# A minibinder against a Desulfovibrio helix-turn-helix protein

The target was a helix-turn-helix domain-containing protein from Desulfovibrio.

Target sequence: MEIAFPEAYARILEATGCDGQADLAQELGIPQALISDSRRRGEIRAEILLALLEQFAFAPHWICTGEGQRHFNALDQLQKINGYLKEKLENARSRFVSTQAHEGGSNE

Starting binder sequence: MSEEELEKLEKRLQNPAELHAFIYNILEEMTGSEKVADKIVNILMKVLKKPKKMERFIKGVVEILR

The two are predicted to dock like this:
Amino acid sequence: MEIAFPEAYARILEATGCDGQADLAQELGIPQALISDSRRRGEIRAEILLALLEQFAFAPHWICTGEGQRHFNALDQLQKINGYLKEKLENARSRFVSTQAHEGGSNE
Amino acid sequence: MSEEELEKLEKRLQNPAELHAFIYNILEEMTGSEKVADKIVNILMKVLKKPKKMERFIKGVVEILR
Repeated sequence: MEIAFPEAYARILEATGCDGQADLAQELGIPQALISDSRRRGEIRAEILLALLEQFAFAPHWICTGEGQRHFNALDQLQKINGYLKEKLENARSRFVSTQAHEGGSNE
Repeated sequence: MSEEELEKLEKRLQNPAELHAFIYNILEEMTGSEKVADKIVNILMKVLKKPKKMERFIKGVVEILR
């Protein structure tokens, strides 16, 4: 996952309606030091992502990348879980069937 | 999985603690983060308190594993 921190920070301020670091810390109810540390490291701390998710329903992936849905949607997330399971099983079943099946091609 | 195993799984997932653990493990795989997975599963469990949504999700899982 590519994170361009200046863009992500700007995205956070715009989406929350905050004017800066102190305002954001107050709005999220987190220590300003967490935001300062993230800015110094160029990395978004999980604590910031989780506060944004919990209070504004912003999707962590969108915060970090600007891609995908801006708001976390629980039903959509449940569908993504099902899709993940389906993709994993189809890959495993395809490899397993191909390995076990020594019968000659398909009959049309 | 056998039909017997699928029926046992379907019954197990009716238990909120079992459903929570099931979803958590998948989310941890998907996200690579225990902290993010923990928070998201807790949000999803609030939605899944509604019986129709819980049943729909569980049936979807069972059909995928069938």

All structures and all statements about binding here came from computation rather than experiment.

## The binder's three contacting helices

Design 1 introduced p.Glu29Val, p.Leu65Met and p.Arg66Leu into the starting binder, and predicted binding was essentially unchanged. In helix 2, Val29 still lay against the target's Tyr84, but lacked the glutamate's hydrogen bond to it and salt bridge to Lys88. Met65 only grazed the target's Leu89, where leucine had packed, and neither residue at 66 made lasting contact. A new contact between the binder's Val36 and the target's Leu50 may have offset these losses. The edits were not kept.

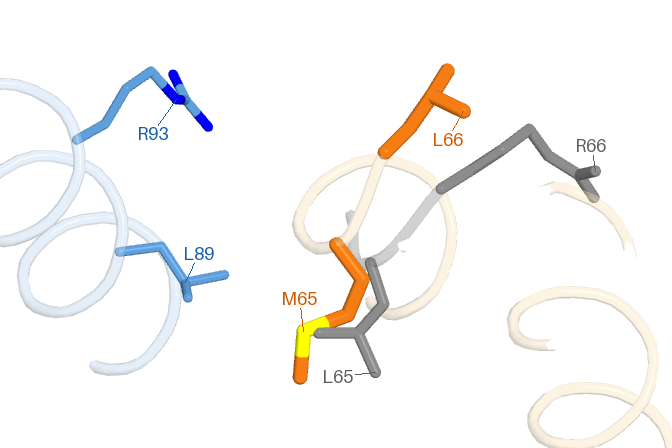
Edits p.Leu65Met and p.Arg66Leu near the target's Leu89 and Arg93, with old side chains gray, new ones orange and target residues blue. These views use one predicted model apiece and draw its polar contacts as dashes; some don't hold up in repeat predictions, and the text doesn't count them.

Design 2 paired p.Val36Ala with p.Ile40Glu in helix 3, and predicted binding was much weaker. Val36 had just brushed the target's Leu50, while Ile40 had packed against Phe72 and Gln77. The variant could not be placed reliably on the target. A charge beside the phenylalanine ring was a plausible cause, although neither edit was tested alone.

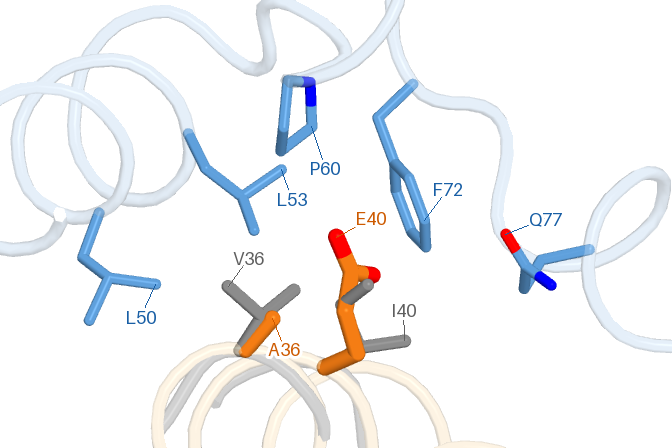
Edits p.Ile40Glu and p.Val36Ala, overlaid on the earlier pose, with the target's Leu50, Phe72 and Gln77.

With p.Ile40Val, p.Phe57Leu and p.Ile64Ala, design 3 also had much weaker predicted binding. All three shrank hydrophobic side chains: Ile40 against the target's Phe72 and Gln77, Phe57 against Leu78, Ile81 and Asn82, and Ile64 against Asn82, Leu85 and Lys86. No dependable arrangement emerged, perhaps because too much packing had been removed at once.

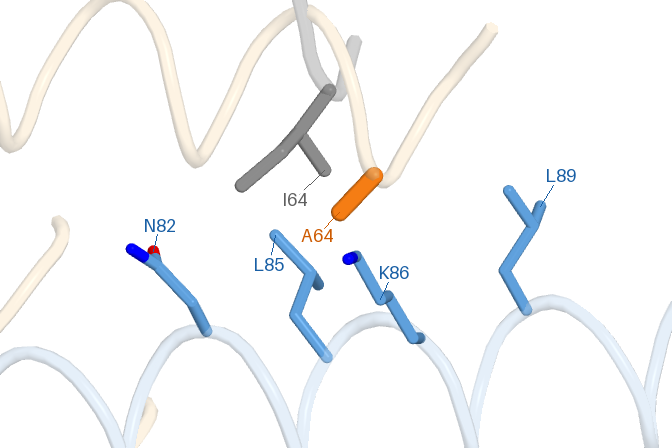
Edit p.Ile64Ala beside the target's Asn82, Leu85 and Lys86.

Design 4 carried p.Met30Leu, p.Ile64Leu and p.Leu65Ala, and was predicted to bind more weakly than the start. Met30 had rested on the target's Lys80, Ile81 and Tyr84, while Ile64 and Leu65 had covered the helix from Asn82 to Leu89. The replacements were nonpolar, so altered shape or reach may have mattered, but the binder's position was too uncertain to tell. The starting sequence remained the best design so far.

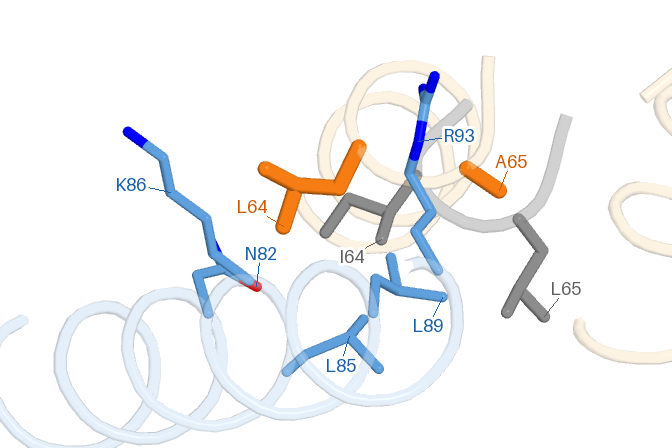
Edits p.Ile64Leu and p.Leu65Ala with the target's Asn82, Leu85, Lys86 and Leu89.

## Helices 3 and 4

Design 5 combined p.Lys35Arg and p.Ile64Val, giving stronger predicted binding, and became the best design so far. Arg35 preserved the lysine's salt bridge to the target's Glu47 but not its packing on Ala46. Val64 stayed against Leu85 and Lys86 while withdrawing from Asn82. Arginine's broad charged group may have suited the glutamate better, but the contacts did not clearly explain the gain or assign it to either edit.

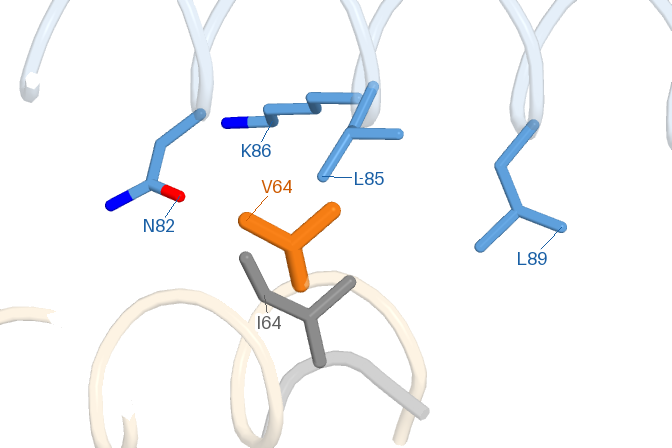
Edit p.Ile64Val facing the target's Asn82, Leu85 and Lys86.

The single edit p.Ile43Met made predicted binding much stronger in design 6, which became the best design so far. Isoleucine had reached only the target's Phe72, whereas methionine packed against Leu53 as well. Its longer, flexible, unbranched chain apparently spanned the hydrophobic surface between a target helix and the loop bearing Phe72. The binder's Arg35 also settled against Leu50.

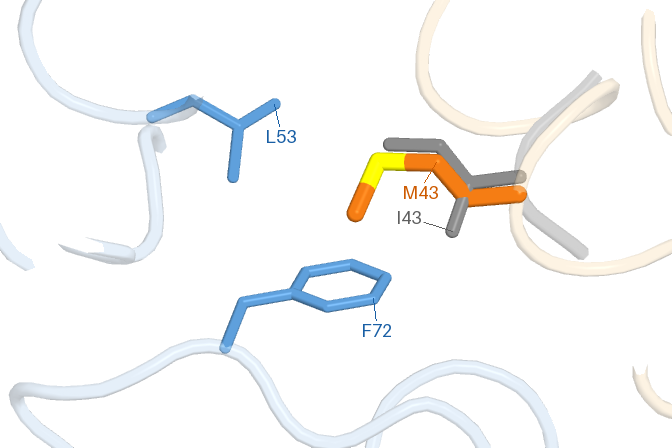
Edit p.Ile43Met with the target's Leu53 and Phe72.

Design 7 added p.Val61His, and predicted binding became much weaker. Val61, in helix 4, had packed on the target's Leu85; with histidine there, no credible complex was obtained. A larger, polar ring was probably a poor match for this aliphatic contact.

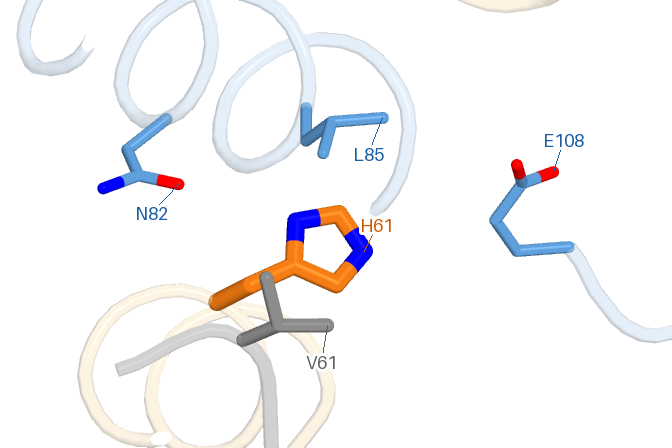
Edit p.Val61His near the target's Asn82 and Leu85.

## Along the target helix bearing Ile81 and Leu85

For design 8, with p.Ile26Met, p.Leu44Asn and p.Phe57Tyr, predicted binding was weaker than for design 6. Met26 retained the target's Ile81 and Tyr84 but lost Leu85. Asn44 held only Leu78, where leucine had also covered Ala74 and Gln77. Tyr57 gained a hydrogen bond to Asn82 but left Ile81. Elsewhere, the binder's Val47 met Leu75, and Leu65 replaced Val61 against Leu85. The new hydrogen bond seemingly did not repay the lost hydrophobic packing.

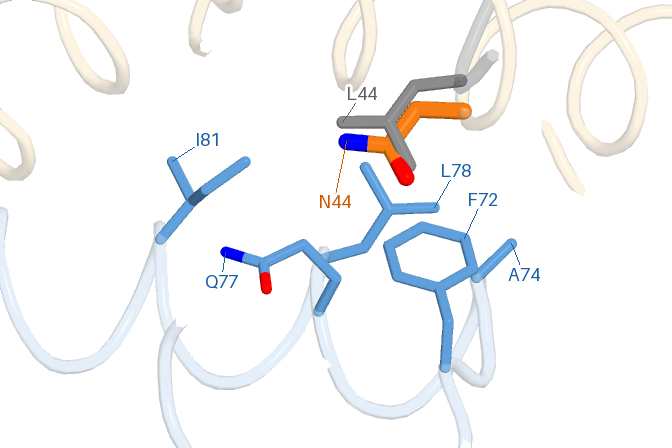
Edit p.Leu44Asn among the target's Ala74, Gln77 and Leu78.

Design 9 brought together p.Ile26Met, p.Glu29Asp and the reversion p.Arg35Lys, and its predicted binding was weaker too. Met26 and Asp29 kept their predecessors' partners, including Asp29's polar links to the target's Tyr84 and Lys88. Lys35 kept the Glu47 salt bridge but lost the arginine's packing on Glu47 and Leu50. The binder's Phe22 and Val61 came off Leu85, although Leu27 reached Gln77 and Leu65 met Leu85 and Leu89. Similar chemistry thus appeared insufficient to preserve the fit, with no single edit identifiable as the cause.

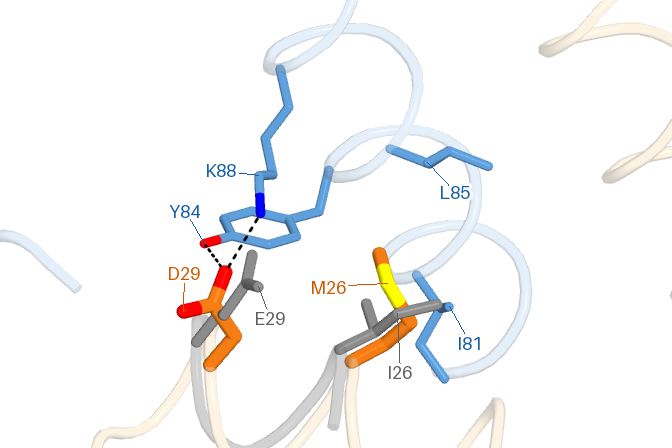
Edits p.Ile26Met and p.Glu29Asp opposite the target's Ile81, Tyr84, Leu85 and Lys88.

Design 10 joined p.Glu5Ile to p.Val61His and showed much weaker predicted binding. Position 5, in helix 1, stayed clear of the target. This time His61 could be placed, packing on the target's Leu85 and Asn82 and hydrogen bonding to the latter. The binder's Val64 also reached Asn82, but Phe22 lost Leu85 and Phe57 lost Ile81, suggesting that the ring fitted at its neighbours' expense.

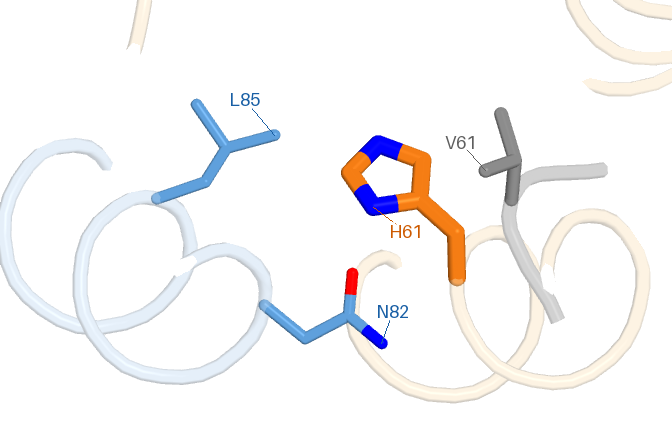
Edit p.Val61His against the target's Asn82 and Leu85.

In design 11, p.Val47Ile, p.Gly60Ala and p.Val61Met left predicted binding much weaker. Each enlarged a residue facing the target: Val47 at Ala74, Gly60 at the fringe of Asn82, and Val61 at Leu85. No trustworthy binding geometry resulted. Crowding at position 61 would fit the histidine results too, although the other edits could have contributed. Design 6 remained the best design so far.

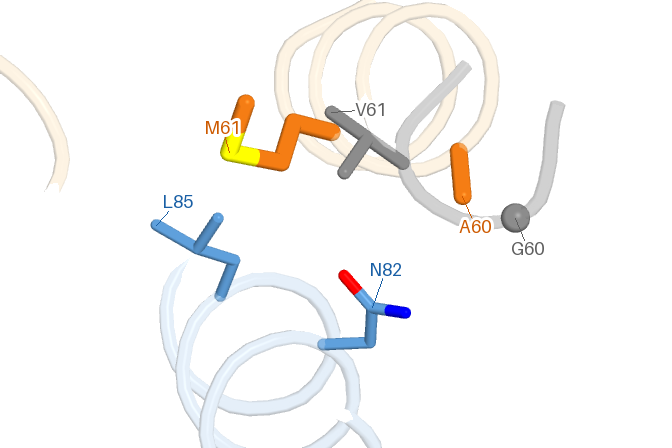
Edits p.Val61Met and p.Gly60Ala near the target's Asn82 and Leu85.

## Positions in and around the interface

Design 12 tested p.Glu5Ile alone, and predicted binding held about level. Neither side chain engaged the target, which supported histidine as the source of the loss in design 10. The edit was set aside.

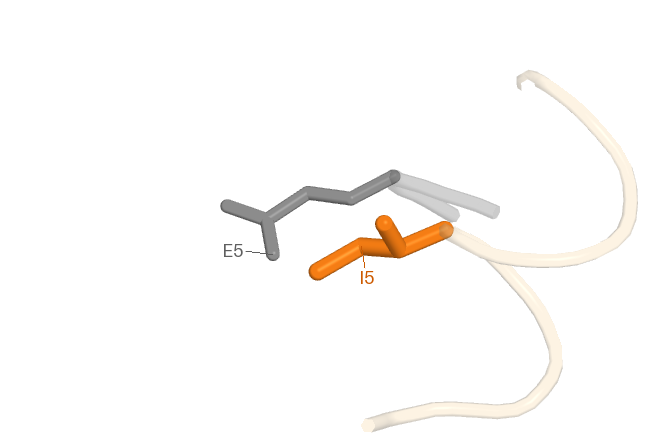
Edit p.Glu5Ile, with no target residue near enough to draw.

Likewise, p.Lys52Gly left predicted binding about the same in design 13. This position at the start of helix 4 had no persistent target contact before or after, and the edit was not retained.

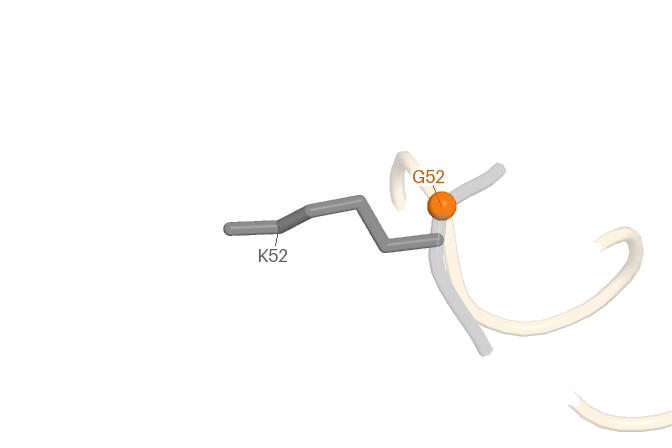
Edit p.Lys52Gly, with no target residue within drawing range.

Design 14 made the edit p.Met30Asp, and much weaker binding was predicted. Methionine had lain across the target's Lys80, Ile81 and Tyr84, whereas the aspartate variant had no well-defined placement. Despite the nearby lysine, a short, charged side chain probably could not replace that extended nonpolar contact.

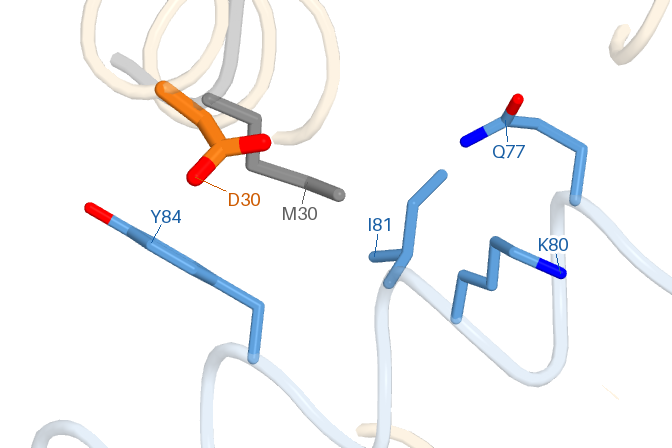
Edit p.Met30Asp, superimposed on the earlier pose, with the target's Lys80, Ile81 and Tyr84.

Design 15 combined p.Lys50Asp, p.Lys52Gly and p.Val62Ile; predicted binding was stronger, and it replaced design 6 as the best design so far. None of these positions, in helix 4 and the preceding loop, touched the target consistently before or after, so contacts did not explain the gain. Reduced positive charge or a change in the binder's own packing might have helped. Since p.Lys52Gly alone had been neutral, the gain seemed to need at least one of its companions.

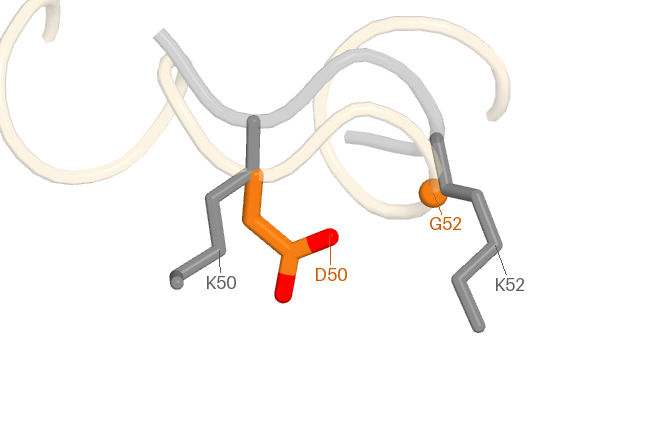
Edits p.Lys50Asp and p.Lys52Gly, with no target residue close enough to show.

Design 16 applied p.Leu44Gln to design 15 and was predicted to bind much more weakly. Glutamine kept the leucine's contacts with the target's Ala74, Gln77 and Leu78, and the binder's Val47 gained Leu75, but Ile40 lost Gln77 and Met43 lost Leu53. As with asparagine in design 8, an amide seemed ill suited to this largely nonpolar site, and it may have unsettled the rest of helix 3.

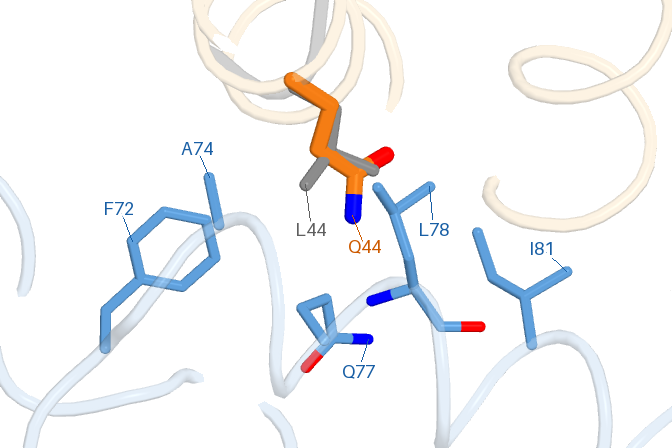
Edit p.Leu44Gln with the target's Ala74, Gln77 and Leu78.

## The interface as a whole

Design 15 was the best overall, with a confidently modelled interface and much stronger predicted binding than the start. It carried p.Lys35Arg, p.Ile43Met, p.Lys50Asp, p.Lys52Gly, p.Val62Ile and p.Ile64Val.

Final binder sequence: MSEEELEKLEKRLQNPAELHAFIYNILEEMTGSERVADKIVNMLMKVLKDPGKMERFIKGVIEVLR

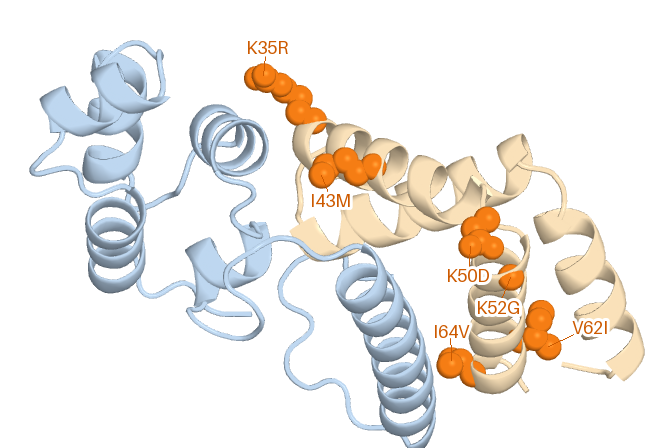
The final complex, with the target pale blue, the binder pale orange and side chains that differ from the start as orange spheres.

The predictions favored a closely fitted hydrophobic surface over two parts of the target. Along the target helix from Ala74 to Leu89, the binder used Phe22, Ile26, Leu27 and Met30 from helix 2, Leu44, Val47 and Leu48 from helix 3, and Phe57, Val61, Val64 and Leu65 from helix 4. Over the patch including the target's Leu50, Leu53, Pro60 and Phe72, it used Val36, Ile40 and Met43. Single edits gave the clearest guidance: long, flexible methionine at 43, nonpolar side chains at 30 and 44, and compact valine at 61.

At the margins, the favored design paired the binder's Arg35, Lys39 and Glu29 with the target's Glu47, Glu54 and Lys88, although the last pairing appeared dispensable in design 1. The predictions argued against polar or charged replacements at 30, 44 and probably 40, against bulk at 61, and against shrinking several core side chains together. Designs that gained a hydrogen bond to the target's Asn82 while losing packing on Ile81 and Leu85 had weaker predicted binding, so the calculations favored preserving that hydrophobic fit first.